# Side-chain replacements in a minibinder against YwnA

The starting design was a helical minibinder of 65 residues, modelled against the HTH-type transcriptional regulator YwnA from Alphaproteobacteria.

Target sequence: MKRNSRLSLALHSVAHMASEPDRLRTSAEIAEHAQTNPVVVRRVLGKLRQAGILKAEKGHAGGWQLARAADRISVADIYLALDERLTPVSEDAPPRCSVEHALERRVSLIMDQAERDLIENLKGLSIAEARFPIDT

Starting binder: SEEFAERIRGGVKGMPNMNPEELKETIEELKRIIKEYGDELSDLQIRRLEILIVIMEFYKDMLSQ

Co-folded model of the target and the binder:
């Protein structure tokens, strides 16, 4: 799996579902299209299910679909549901020294502001505007 | 490193007003930062830049439909 492809998988899966809202898609089908495996798909889309973005249907025609209308799903919703944030740094990492610590704090504050700006931008981006064809 | 953080914030702040060509240029700048300064960046910082690239590429594709 390519680095950070979990967010790309989530974004494109939801955008494809928005194009055909009535079509259920299995984890295997999504994995084949995204060149990954069904375990990764279930893990990633499971977070979207927990956030109320997707639902999973069981049974012989089972699969994934949107849990709400595409115009009620923003890119911000997907970004936040995956908990892949610009917020710097594991909070468990110990500081190295006082001078480098001060510089890292200033960079951290700038990145925190960038993340807030990013989330505000993404709130304005509806999945209804990103209805990609199946073969994209 | 503080200079790079300010560049990133500027790109994020300007993102809603960018056309696909401006988005492409910003994406390429982010990729250059990873390539040229990757040895000075933590794994987490690199991951966050790659996440931003994914978001901007998706947004560029949305505008290009």
């Amino acid at each position: 799996m390519k680095r950070n492809s979990r967010l790309s998988l989530a974004l494109h899966s939801v955008a494809h579902m928005a194009s055909e809202p009535d079509r259920l898609r299995t984890s295997a089908e999504i994995a084949e299209h995204a060149q990954t495996n069904p375990v990764v798909v279930r893990r990633v889309l499971g977070k979207l299910r927990q956030a109320g973005i997707l639902k999973a249907e069981k049974g012989h025609a089972g699969g994934w679909q949107l849990a709400r209308a595409a115009d009620r799903i923003s890119v911000a919703d997907i970004y936040l549901a995956l908990d892949e944030r610009l917020t710097p740094v594991s909070e468990d990492a110990p500081p190295r020294c006082s001078v480098e610590h001060a510089l890292e704090r200033r960079v951290s504050l700038i990145m925190d502001q960038a993340e807030r700006d990013l989330i505000e931008n993404l709130k304005g981006l509806s999945i209804a505007e990103a209805r990609f064809p199946i073969d994209t | 490193s503080e200079e790079f953080a300010e560049r990133i914030r500027g790109g994020v702040k300007g993102m809603p007003n960018m056309n696909p060509e401006e988005l492409k240029e910003t994406i390429e700048e982010l990729k250059r930062i990873i390539k040229e300064y990757g040895d000075e960046l933590s794994d987490l910082q690199i991951r966050r830049l790659e996440i931003l690239i994914v978001i901007m590429e998706f947004y560029k594709d949305m505008l290009s439909q």

The binder's first helix lay along the target helix running from Arg106 to Asn121. Its third helix crossed the target's N-terminal region and reached the loops around Leu86 and Phe132. All structures and outcomes here were computed, and no affinity was measured. Each step was made on the best design so far, called the reference, and compared with it.

## Step 1: Tyr59→Gly + Met62→Ile

Tyr59→Gly + Met62→Ile scored far below the reference. In the third helix, Tyr59 had rested on target Leu125, and Met62 on target Glu129 and Ala130. The variant could not be placed reliably. Glycine removes the ring and tends to weaken helices, while isoleucine has less reach than methionine, so either could have been responsible.

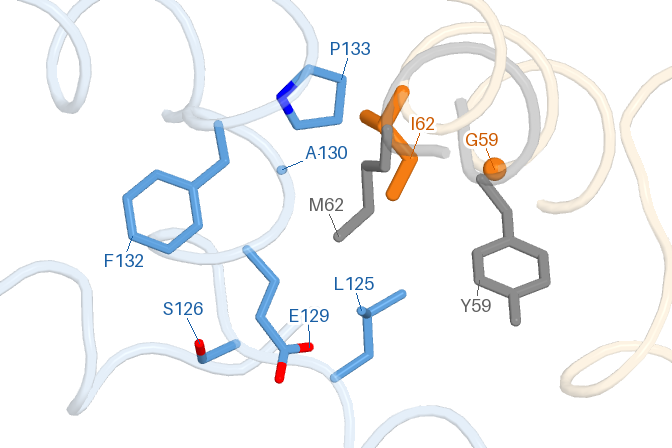
Tyr59→Gly + Met62→Ile near target Leu125, Glu129 and Ala130, with old side chains gray, new ones orange and target residues blue. The close-ups each come from a single predicted structure, whose polar contacts are dashed; a bond that most other predictions lack is treated as absent in the text.

## Step 2: Ala5→Ser

Ala5→Ser underperformed by a wide margin in silico. The first-helix alanine had sat against target Ile110, whereas serine only grazed target Met111 and Ala114. Binder Glu6 and Arg9 also lost Ile110. A hydroxyl was probably a poor match for this nonpolar patch.

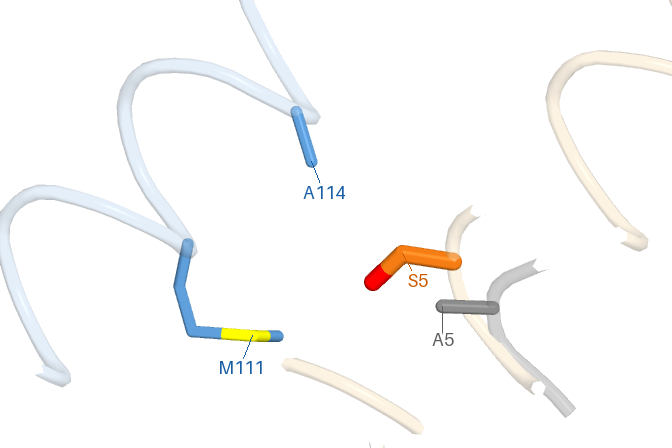
Ala5→Ser beside target Met111 and Ala114, with the old binder overlaid on the new pose.

## Step 3: Phe58→Ile

The predicted effect of Phe58→Ile was strongly negative. The ring, on the third helix, had occupied a pocket lined by target Leu11, His12, Ala15, Val75, Ala130 and Phe132. With isoleucine, no dependable binding mode emerged, suggesting that a shorter, branched side chain could not fill the space.

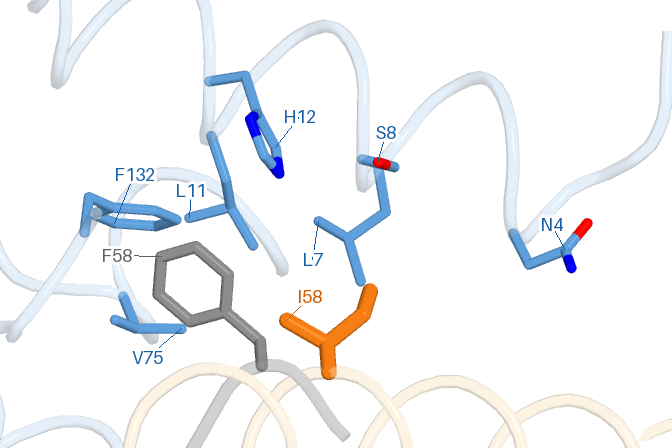
Phe58→Ile among target Leu11, His12, Val75 and Phe132.

## Step 4: Met62→His + Gln65→Ser

Met62→His + Gln65→Ser made the design less likely to bind, by the model. His62 kept target Ala130 and added hydrogen bonds to target His12 and the Arg131 backbone. However, the terminal Ser65 gave up the contact glutamine had made with target Phe132, and binder Phe58 lost target Val75. The new polar bonds may not have repaid the disturbed packing.

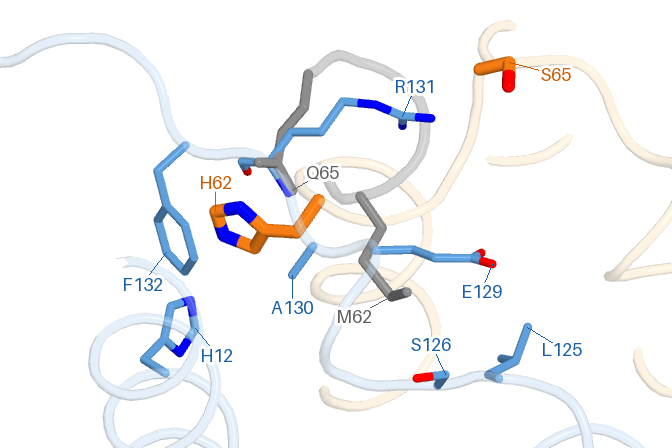
Met62→His + Gln65→Ser near target His12, Ala130, Arg131 and Phe132.

## Step 5: Pro16→Val + Leu44→Val

Pro16→Val + Leu44→Val scored below the reference. At the end of the first helix, Val16 met target Asn121 as proline had, though binder Met15 lost that contact. In the third helix, a glancing contact between Leu44 and target Pro88 became one between Val44 and target Val89. These small shifts did not clearly explain the result.

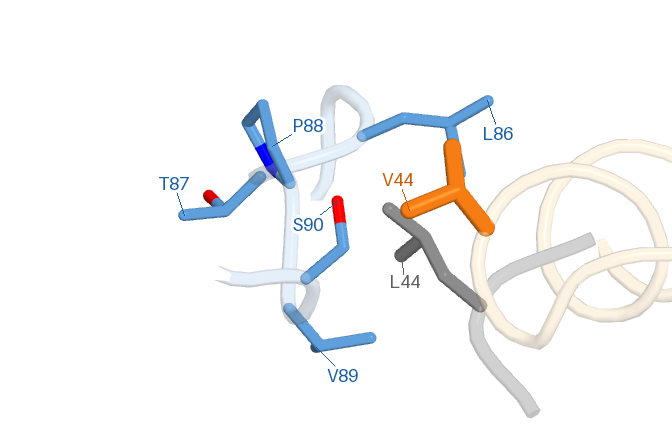
Leu44→Val beside target Pro88 and Val89.

## Step 6: Ile46→Met + Tyr59→Glu

For Ile46→Met + Tyr59→Glu, the predicted effect was large and negative. Ile46, in the third helix, had made no lasting contact, while Tyr59 had covered target Leu125. The variant's placement was uncertain. A carboxylate is a poor partner for leucine, and the result agreed with step 1, although neither step changed Tyr59 alone.

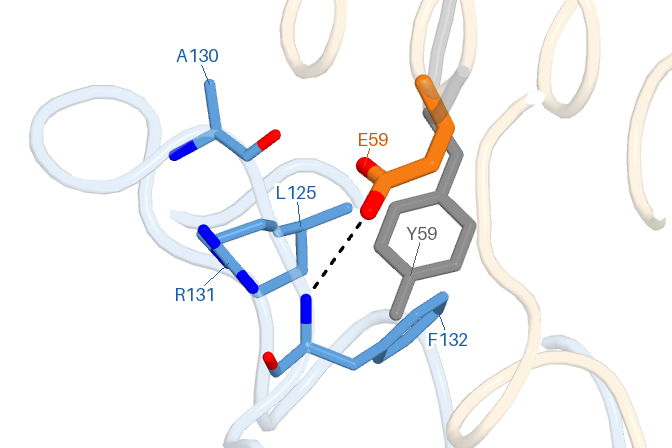
Tyr59→Glu near target Leu125 and Ala130.

## Step 7: Lys31→Glu + Asp61→Arg

Lys31→Glu + Asp61→Arg scored far above the reference, and both replacements were carried forward. In the second helix, Lys31 had no steady partner, whereas Glu31 formed a salt bridge with target Lys2. Near the end of the third helix, Arg61 kept the aspartate's contact with target Phe132 and added a hydrogen bond to the backbone of target Pro133. Binder Met62 also gained target Leu125. Both charge reversals looked chemically suitable, and this step did not separate their contributions.

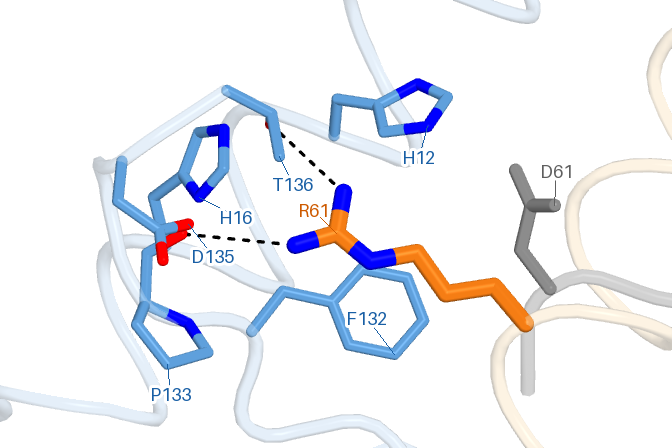
Asp61→Arg beside target Phe132 and Pro133.

## Step 8: Glu31→Leu + Arg61→Phe

With Glu31→Leu + Arg61→Phe, the design was much less likely to bind, by the model. Leu31 lost the salt bridge to target Lys2, and Phe61 lay against target His12 instead of Phe132 and Pro133. Binder Phe58 lost target Ala130 and Phe132, and the latter now touched binder Met15 and Pro16. Removing both polar links appeared to leave the target's C-terminal loop differently seated.

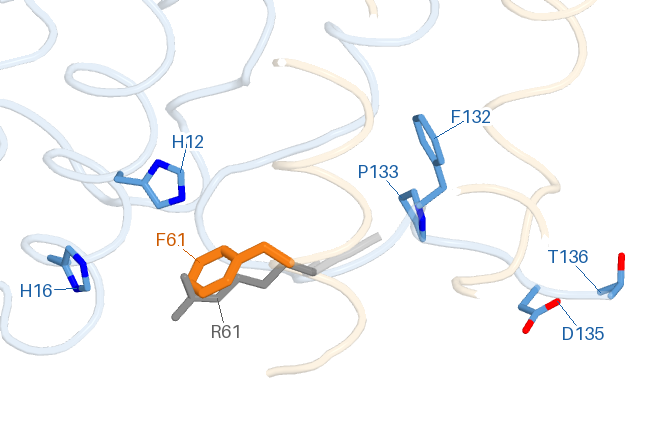
Arg61→Phe near target His12, Phe132 and Pro133.

## Step 9: Ala5→Glu + Glu31→Met

Ala5→Glu + Glu31→Met underperformed in silico. Ala5 had touched target Ile110 and Met111; Glu5 kept Met111 but traded Ile110 for Val107. Met31 made no steady contact, so the bridge to target Lys2 disappeared. Either that loss or the new charge among nonpolar residues could account for the decline.

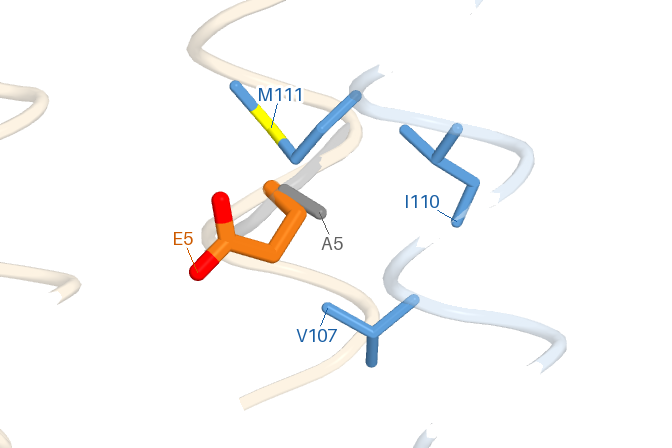
Ala5→Glu against target Val107, Ile110 and Met111.

## Step 10: Arg61→Asp

The reversion Arg61→Asp scored well below the reference, a large drop. Aspartate still touched target Phe132 but lacked the hydrogen bond to the Pro133 backbone. Binder Phe58 also lost target His12, and binder Met62 lost target Phe132. Because Glu31 remained, this step showed that Arg61 mattered in its own right, plausibly through its reach and its ability to donate hydrogen bonds.

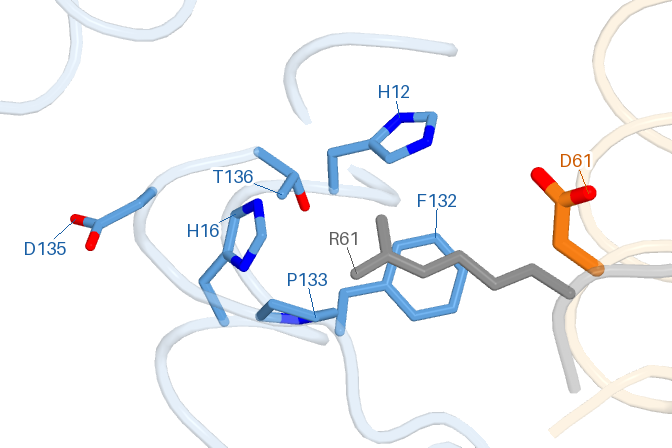
Arg61→Asp near target His12, Phe132 and Pro133.

## Step 11: Arg47→Tyr + Gln65→Arg

The predicted effect of Arg47→Tyr + Gln65→Arg was negative. Arg47, in the third helix, had only skimmed the target loop from Asp83 to Pro88. Tyrosine lay against target Arg85 and Pro88 and hydrogen-bonded to Glu84 and the Arg85 backbone. Arg65, meanwhile, lost the glutamine's contact with target Phe132. That loss may have outweighed the gains, but the replacements were not tested apart.

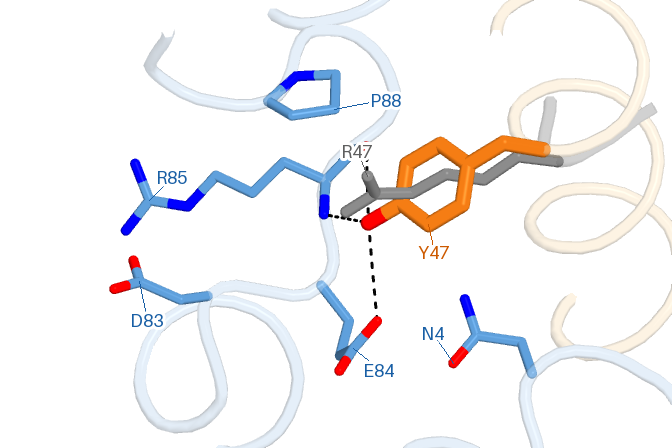
Arg47→Tyr beside target Glu84, Arg85 and Pro88.

## Step 12: Arg47→His

Arg47→His outperformed the reference in silico and was carried forward. Where arginine had made only passing contacts, histidine hydrogen-bonded to the backbone of target Arg85 and rested on Pro88. Binder Arg48 gained a hydrogen bond to target Thr87. A compact polar ring seemed to suit this loop. Tyrosine had made similar contacts, but in a design that also lacked Gln65.

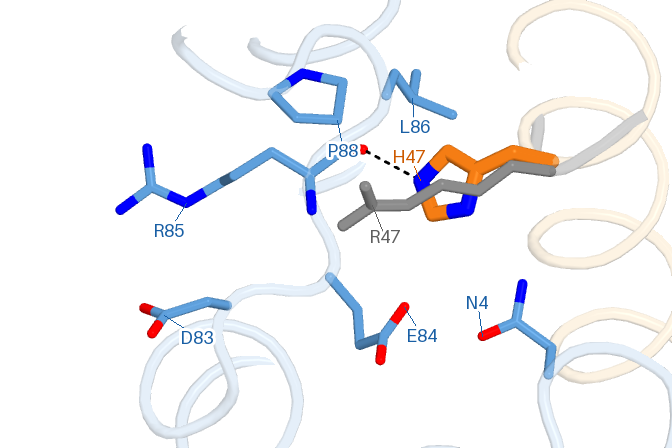
Arg47→His beside target Arg85, Leu86 and Pro88.

## Step 13: Leu44→Glu

By the model, Leu44→Glu left the design less likely to bind. Leucine had by now settled against target Pro88, and glutamate found no stable partner. Binder His47 lost Pro88 too, and binder Arg48 lost its bond to target Thr87. The leucine's nonpolar surface probably helped hold this loop against the third helix.

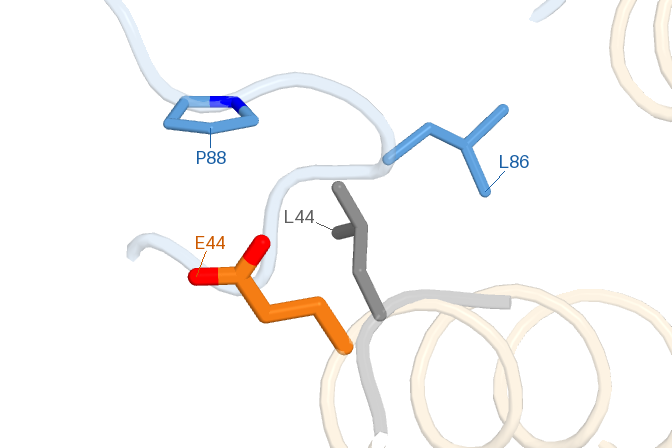
Leu44→Glu near target Leu86 and Pro88.

## Step 14: Arg9→Ser

Arg9→Ser scored about level with the reference and was not kept. Arginine, in the first helix, had lain across target Ile110, Gln113 and Ala114, while serine merely brushed Ile110 and Ala114. The bond between binder Arg48 and target Thr87 also vanished. Neither the long side chain nor that bond appeared essential.

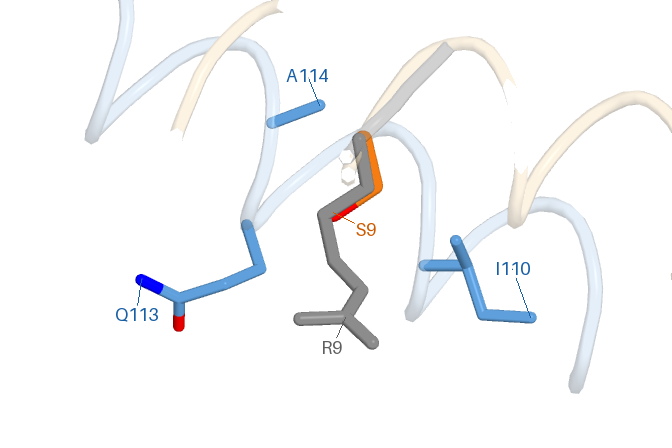
Arg9→Ser near target Ile110, Gln113 and Ala114.

## Step 15: Ala5→Lys + Phe58→Leu

Ala5→Lys + Phe58→Leu underperformed severely in silico. Ala5 had fitted against target Ile110 and Met111, and Phe58 had filled its pocket, which now included target Ile127. No trustworthy arrangement was found for the variant. A long charged residue at position 5 and the loss of the ring at 58 were both plausible causes, consistent with steps 2 and 3.

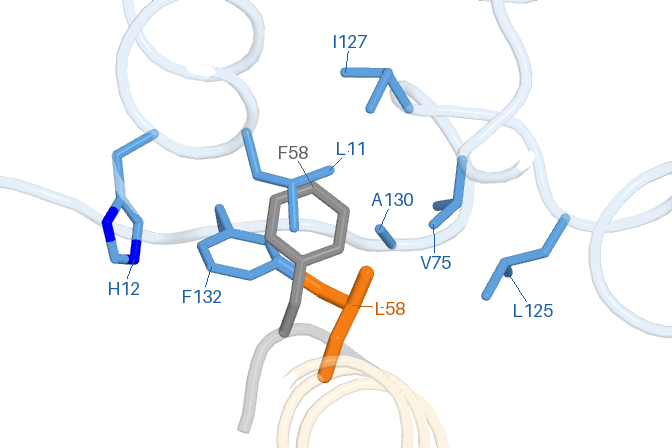
Phe58→Leu among target Leu11, Val75, Ile127 and Phe132.

## Step 16: Glu31→Trp + Phe58→Tyr

Glu31→Trp + Phe58→Tyr had a strongly negative predicted effect. In this reference, Glu31 only grazed target Arg3, while Phe58 remained enclosed by target Leu11, Val75, Ile127 and their neighbours. The variant's position on the target was unresolved. Tyrosine's hydroxyl may have been hard to accommodate in the mostly nonpolar pocket, though the bulky tryptophan could also have contributed.

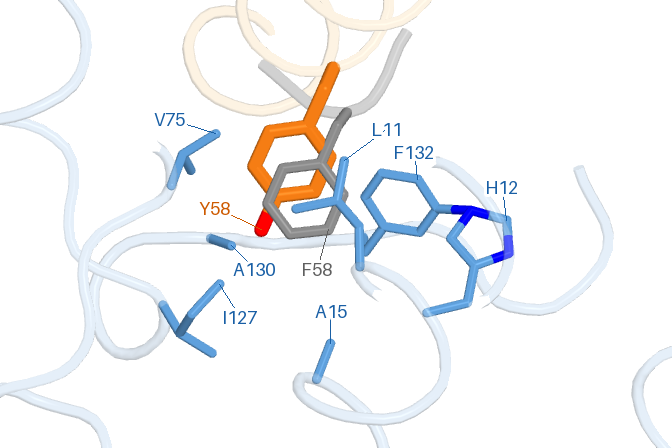
Phe58→Tyr among target Leu11, Ala15, Val75 and Ile127.

## Step 17: Gly11→Val + Arg48→Gln

Gly11→Val + Arg48→Gln was more likely to bind, by the model, and became the reference. Position 11, in the first helix, had no steady target contact before or after. Gln48 kept arginine's hydrogen bond to the backbone of target Leu86 and its packing on Leu86 and Met111, but not the bond to Thr87. Binder Ile51 gained target Leu7 and Glu84, and binder Met15 regained target Asn121, while binder His47 lost Pro88 and binder Arg61 lost its bond to Pro133. Valine may have firmed up the helix, or glutamine may have fitted the loop better; the contacts did not settle which.

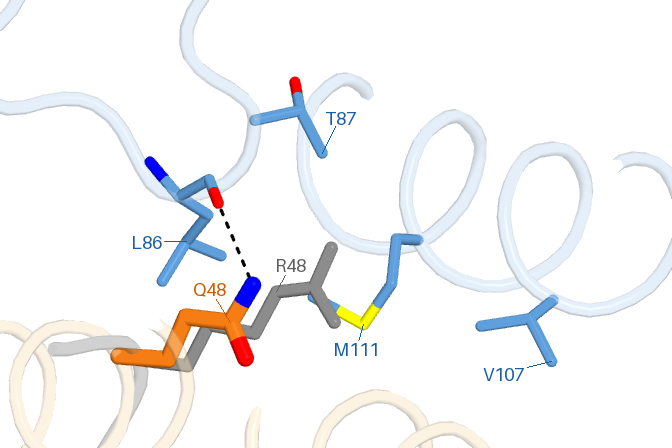
Arg48→Gln beside target Leu86, Thr87 and Met111.

## Step 18: Met62→Phe + Gln65→Phe

Met62→Phe + Gln65→Phe scored far below the reference. Phe62 retained methionine's contacts with target Leu125, Glu129 and Ala130 but not Phe132, and Phe65 also lost that residue. Binder Phe58 lost target His12, and binder Ile51 lost target Leu7. The rigid rings may have followed the target's loop less well than the flexible side chains they replaced.

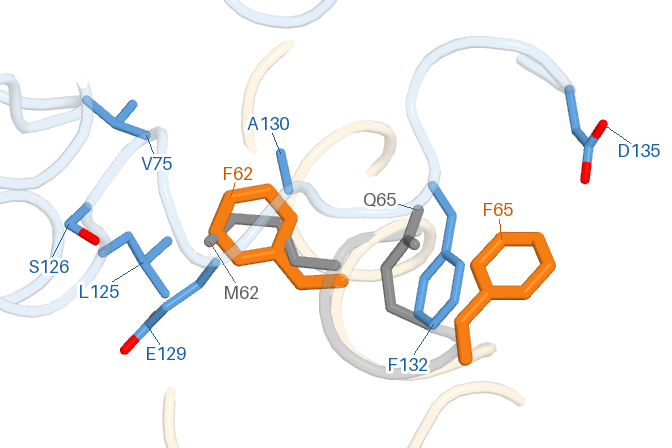
Met62→Phe + Gln65→Phe near target Leu125, Glu129, Ala130 and Phe132.

## The final design

The best design overall came from step 17 and carried Gly11→Val + Lys31→Glu + Arg47→His + Arg48→Gln + Asp61→Arg. It scored far above the starting design, and its interface was predicted with confidence.

Final binder: SEEFAERIRGVVKGMPNMNPEELKETIEELERIIKEYGDELSDLQIHQLEILIVIMEFYKRMLSQ

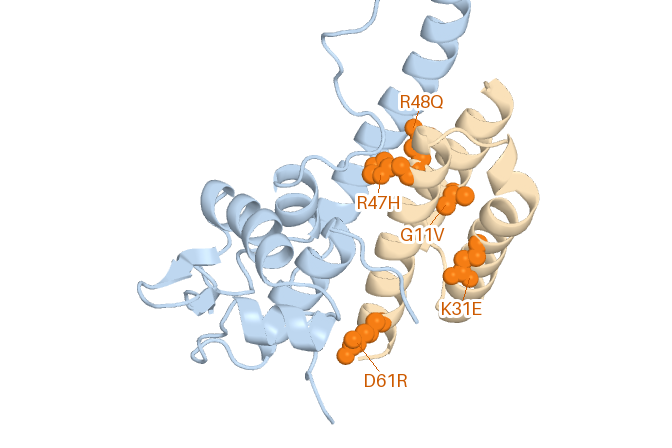
The final complex, with the target pale blue, the binder pale orange and side chains that differ from the start as orange spheres.

## What the predictions favored

The predictions favored a nonpolar centre on the binder's third helix, with phenylalanine at position 58 in the pocket around target Leu11, Val75 and Phe132. Isoleucine there was strongly disfavored, as were pairs containing leucine or tyrosine. Binder Ile51, Val54 and Ile55 covered target Leu7 and nearby residues, although they were never varied.

Along the target's C-terminal loop, the preferred binder residues were Tyr59, Arg61, Met62 and Gln65. Arginine clearly outperformed aspartate at 61, though its hydrogen bond was absent from the final model; the other three were changed only in pairs. At the target loop around Leu86, the model favored nonpolar leucine at binder position 44 and histidine at 47. Gln48 and Val11 were supported only together, and the separate value of Glu31 remained unknown.

On the first helix, a small nonpolar residue at position 5 suited target Ile110 and Met111, while position 9 tolerated shortening. The predictions argued against polar or charged groups on these nonpolar patches, and against replacements that loosened packing around target Phe132, even when they added hydrogen bonds.